# Substitutions in an antibody Fv designed against ribosome-binding factor A

The target is ribosome-binding factor A from Desulfarculaceae: MGARRTRRVGNLILAELAELLLRRVKDPRLEGLTLTAVDVSPDLHQAKVFYSLLDPQRQPQVEAGFAAAAPFLRRELAARLRIKTLPRLEAVFDGSIVRGLAMDELIKKARQADGESAAGQDAAPADEPDDA

The starting Fv, numbered sequentially along each chain, is: VH: EVQLVQSGAEVKKPGSSVKVSCKASGYIFSRYRISWVRQAPGQGLEWMGEISLLDDTTYYAQKFQGRVTITADESTSTAYMELSSLRSEDTAVYYCARAPQTSFKFHYWGQGTLVTVSS VL: NFMLTQPHSVSESPGKTVTISCTRSSGSIDSWFLQWYQQRPGSAPTTVIYRGGNRRSGVPDRFSGSIDSSSNSASLTISGLKTEDEADYYCQSYDFDTFSIVFGGGTKLTVL

All structures and binding outcomes are computational predictions, not measurements.

## VH T102V with VL R51N

VH T102 lies against target L12, E16, R80 and L81 and hydrogen-bonds to E16, while VL R51 forms a salt bridge with target D131. There is reason to expect that T102V and R51N together make binding much weaker than in the starting design. No reliable complex emerges. The lost hydroxyl, the lost charge or both may be responsible.

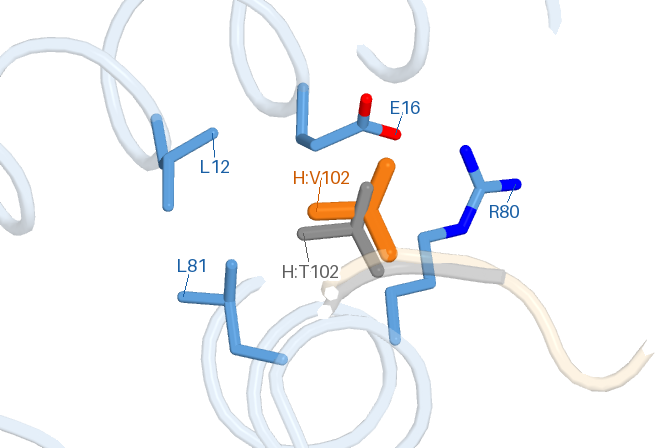
VH T102V is shown with the old side chain in gray, the new one in orange, and target L12, E16, R80 and L81 in blue. In every panel, a dashed line is a polar contact in that particular model; the text follows the consensus of the predictions, so the two can differ.

## VH Y32M

VH Y32, in CDR-H1, only grazes target P125. When introduced into this binder, Y32M is predicted to impair binding severely, leaving the binding mode unresolved. So slight a contact does not explain the loss, although the ring may support the loop's shape.

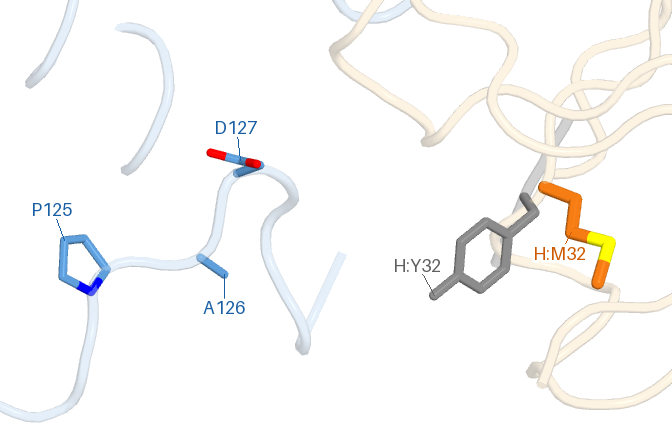
VH Y32M is shown with target P125, A126 and D127.

## VH Y32F with VH R98N

Y32F removes the hydroxyl from the same tyrosine, and R98N replaces a CDR-H3 arginine paired with target E128. The variant probably binds far less strongly than the starting design. It cannot be placed with confidence, and the missing salt bridge is a plausible cause, though neither substitution is isolated.

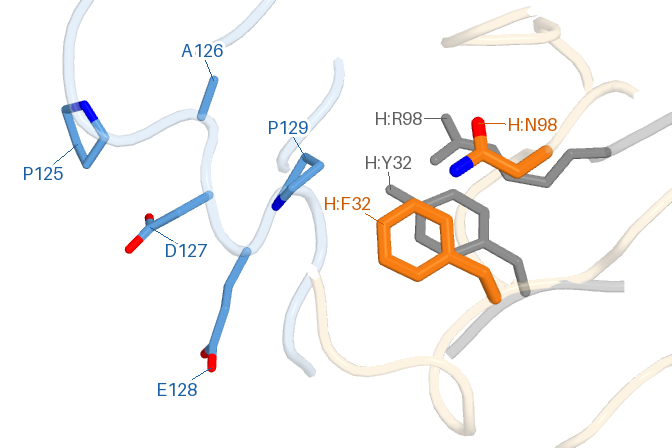
VH Y32F and R98N appear beside target residues P125 to P129.

## VH Y59D

VH Y59, in CDR-H2, rests against target R82. With Y59D, the complex is predicted to be much looser, and no dependable arrangement is found. Although aspartate could pair with arginine, its short side chain apparently cannot replace the broad surface of the ring.

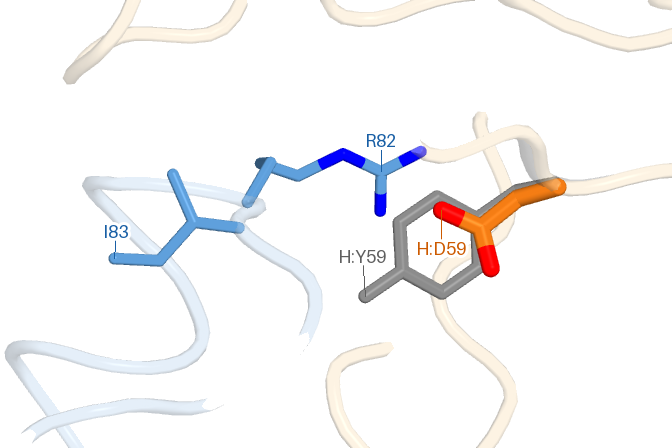
VH Y59D is overlaid on the starting pose, with target R82 and I83.

## VH L54Q with VH P100K

VH L54 contacts target R8 and V9 and makes a backbone hydrogen bond to target R5, whereas VH P100 has no consistent partner. L54Q and P100K together are expected to make the Fv bind far worse. The resulting geometry is uncertain. Glutamine may weaken nonpolar packing, or lysine may disturb CDR-H3 and add positive charge near a basic surface.

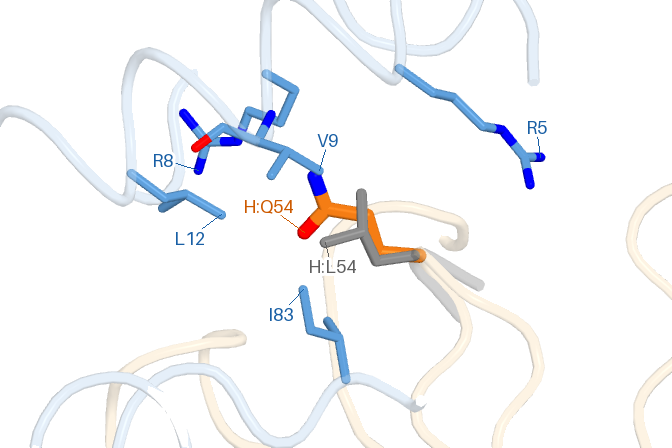
VH L54Q is overlaid on the starting pose, with target R5, R8, V9, L12 and I83.

## VH D55F

VH D55, in CDR-H2, sits against the hydrophobic target residue I83. The D55F variant's predicted affinity rises far above that of the starting design, and it becomes the current lead.

Phenylalanine retains I83 and also reaches target V9, L44 and L81. Covering this nonpolar patch with a ring is presumably more favorable than placing a carboxylate there, enough to outweigh the lost contacts of VH R31 with target D122 and VH F104 with target A79.

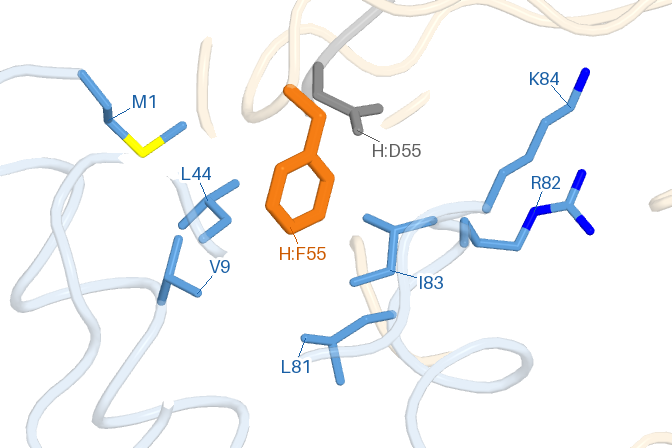
VH D55F is shown among target residues including V9, L44, L81 and I83.

## VH T102K

In the current lead, VH T102 still hydrogen-bonds to target E16 amid L12, R80 and L81. There is reason to expect that T102K makes binding much weaker. No credible complex is obtained, even though lysine could complement E16, which suggests that the site cannot accommodate a long, charged side chain.

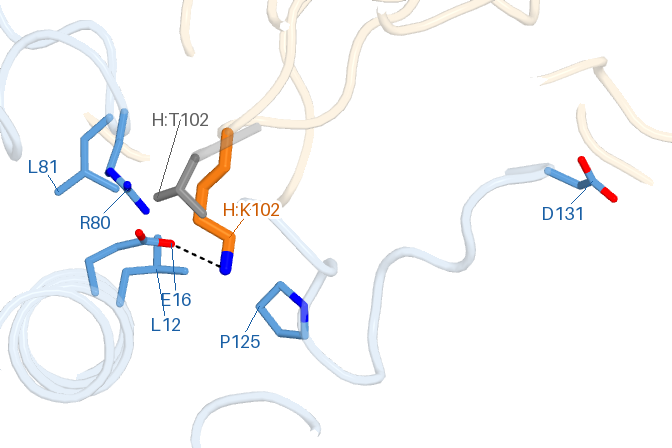
VH T102K appears with target residues including L12, E16, R80 and L81.

## VH T102D with VL W32T

The same threonine becomes aspartate, while VL W32, a framework residue touching target E19 and R80, becomes threonine. When introduced into the current lead, the pair is predicted to impair binding.

VH D102 places its negative charge near target E16, and VL T32 only brushes target R24 and R80. The Fv shifts, gaining a salt bridge from VL R51 to target E19 but losing that from VL D30 to target R24. Repulsion and reduced aromatic packing could both contribute.

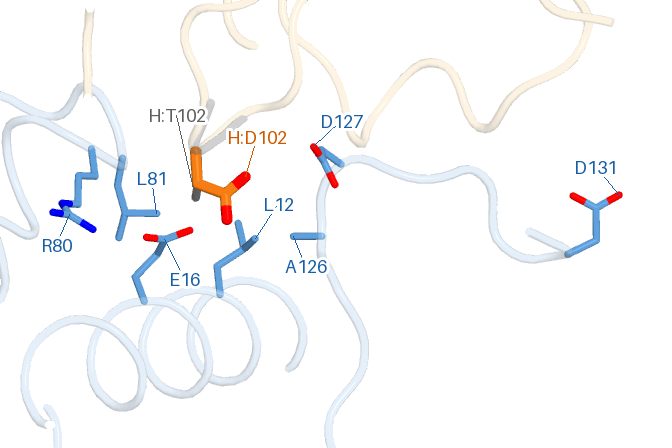
VH T102D is drawn with target residues including L12, E16, R80 and L81.

## VH T57W

VH T57, in CDR-H2, makes marginal contact with target R82 in the current lead. The T57W variant probably binds far less strongly. It has no well-defined bound position, perhaps because the bulky indole crowds the loop or the target.

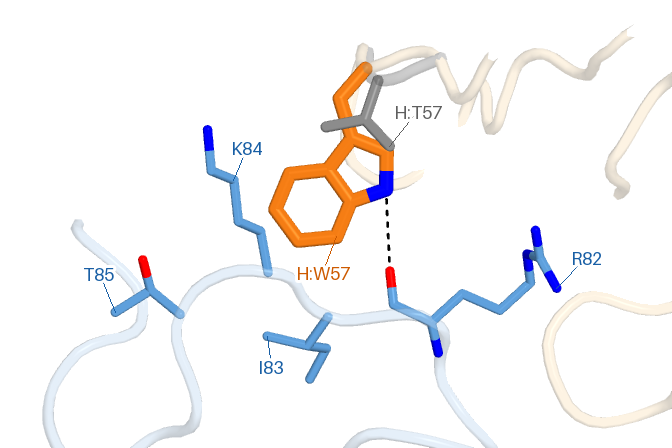
VH T57W is shown beside target R82, I83, K84 and T85.

## VH R31D with VH F104G

VH R31, in CDR-H1, touches target D114 and hydrogen-bonds to its backbone, but also lies against the like-charged target R8. VH F104, in CDR-H3, contacts target R82. With R31D and F104G, the complex is predicted to be tighter than the current lead, and both substitutions are carried forward.

VH D31 forms salt bridges with target R4 and R8, while VH G104 makes no lasting contact. The pose shifts so that VH I28 meets target R4 and VL F33 meets target R82. VH Y59 leaves R82 for the backbone of target K84, and VH T102 loses target L12. Turning repulsion into attraction is a likely reason for the gain, but the glycine's contribution cannot be separated.

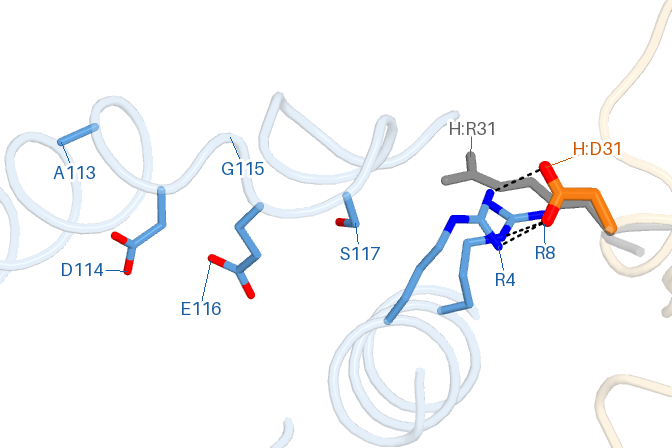
VH R31D is shown with target residues including R4, R8 and D114.

## VH Y32N with VL S57M

VH Y32 now lightly touches target E128, and the framework residue VL S57 has no stable target contact. Y32N and S57M together are expected to make the Fv bind worse than the current lead.

VH N32 holds no steady contact, and VL M57 merely skims target D131. In the shifted complex, VH H107 gains target D130, but VH I28 and D31 lose target R4, and VL F33 exchanges target R82 for A79. This fits a role for tyrosine in positioning CDR-H1, without establishing it.

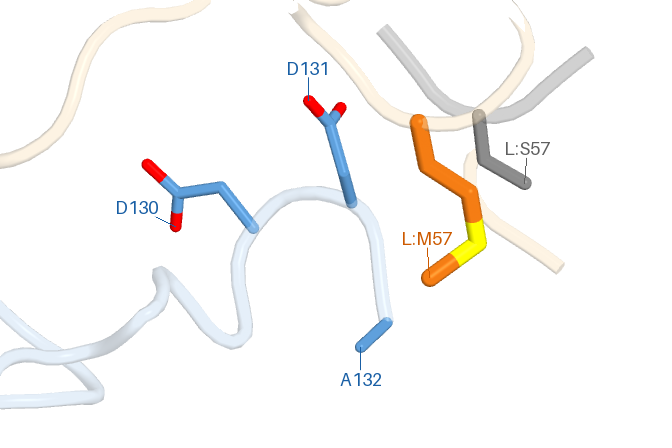
VL S57M appears beside target D130, D131 and A132.

## VH P100T with VH K105L

Within CDR-H3, VH P100 grazes target R82 and E128, and VH K105 rests on E128. With P100T and K105L, affinity probably stays about level with the current lead, which is retained.

VH T100 makes a backbone hydrogen bond to target R82 and touches D127, while VH L105 meets target P129. The pose shifts and further backbone hydrogen bonds form, but VH T102 loses its packing against target E16, as does VL I101 against target R82. These gains and losses may cancel.

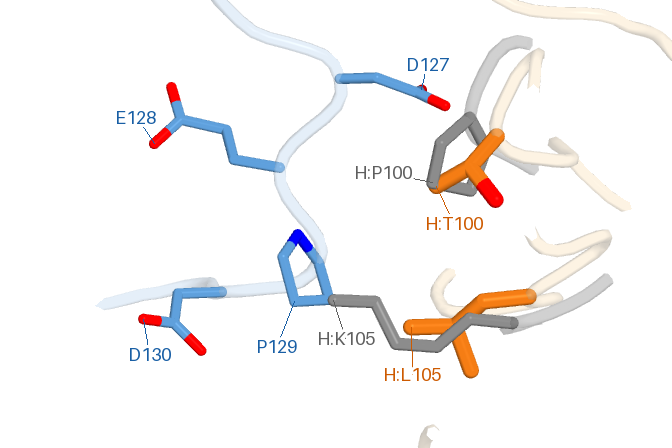
VH P100T and K105L are shown with target D127, E128, P129 and D130.

## VH P100T

Here the proline bordering target R82 and E128 is replaced alone. There is reason to expect that P100T makes binding neither appreciably stronger nor weaker, so the current lead stands. VH T100 and T102 both gain backbone hydrogen bonds to target R82, while VL I101 loses contact with it. The loop seems to exchange one way of holding this arginine for a comparable one.

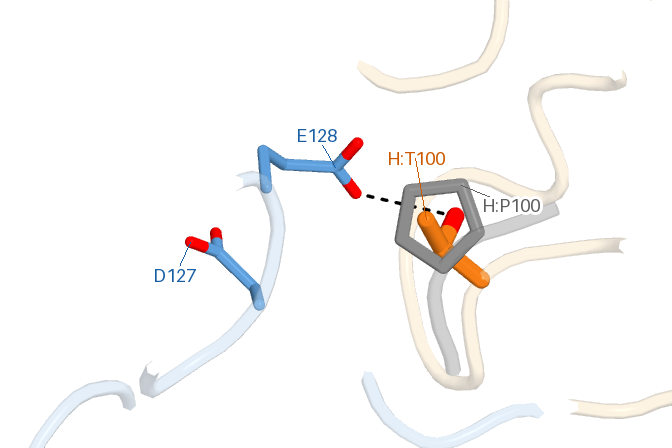
VH P100T is drawn with target D127 and E128.

## VH P100T with VL W32Y

P100T is now combined with replacement of VL W32, which lies against target E19 and R80. When introduced into the current lead, the pair is predicted to improve binding, and both substitutions are kept.

VL Y32 retains target R80 and both touches and hydrogen-bonds to target E16. The exchange around target R82 recurs, VH T100 contacts target D127, and VL R51 approaches the like-charged target R80. Because P100T alone changes little, the gain probably comes from tyrosine, at least alongside T100. Its ring preserves packing while its hydroxyl suits the glutamate.

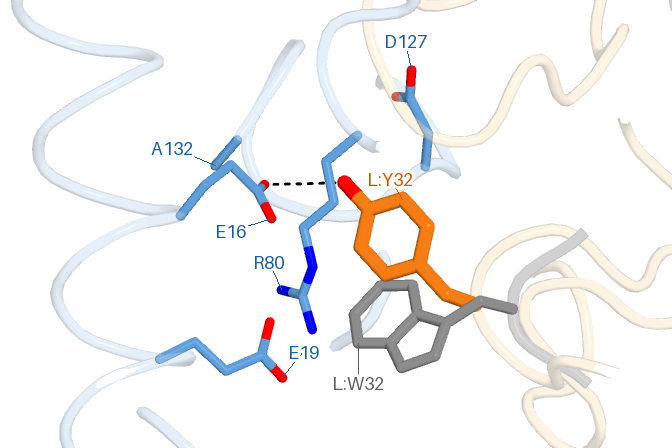
VL W32Y is shown with target residues including E16, E19 and R80.

## The resulting design and the target's preferences

The best design carries VH R31D, D55F, P100T and F104G with VL W32Y. Its interface is confidently modelled, and it is predicted to bind far better than the starting Fv.

Its sequence is: VH: EVQLVQSGAEVKKPGSSVKVSCKASGYIFSDYRISWVRQAPGQGLEWMGEISLLFDTTYYAQKFQGRVTITADESTSTAYMELSSLRSEDTAVYYCARATQTSGKFHYWGQGTLVTVSS VL: NFMLTQPHSVSESPGKTVTISCTRSSGSIDSYFLQWYQQRPGSAPTTVIYRGGNRRSGVPDRFSGSIDSSSNSASLTISGLKTEDEADYYCQSYDFDTFSIVFGGGTKLTVL

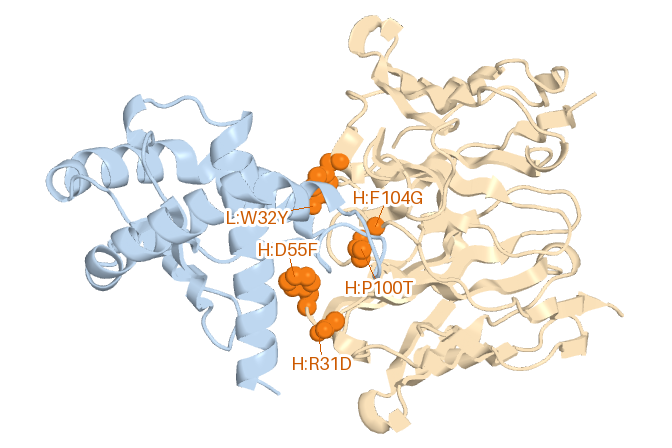
The final complex is shown with the target in pale blue, the Fv in pale orange and the substituted side chains as orange spheres.

The predictions most clearly favor a hydrophobic ring at VH 55, covering target V9, L81 and I83 beside VH L54. They also favor an acidic residue at VH 31 facing target R4 and R8, tested only together with glycine at VH 104, and an aromatic hydrogen-bond donor at VL 32 for target E16 and R80. Target R82 is held by a salt bridge from VH E50, the rings of VL F33 and Y94, and backbone hydrogen bonds with VH T100 and T102.

A small, neutral, polar residue appears to suit VH 102, and tyrosine is best retained at VH 32 and 59. The predictions argue against lysine at VH 102, methionine at VH 32, aspartate at VH 59 and tryptophan at VH 57. A nearby opposite charge is thus not sufficient grounds for a substitution: on this target, the side chain apparently must also fit the space and preserve the packing around it.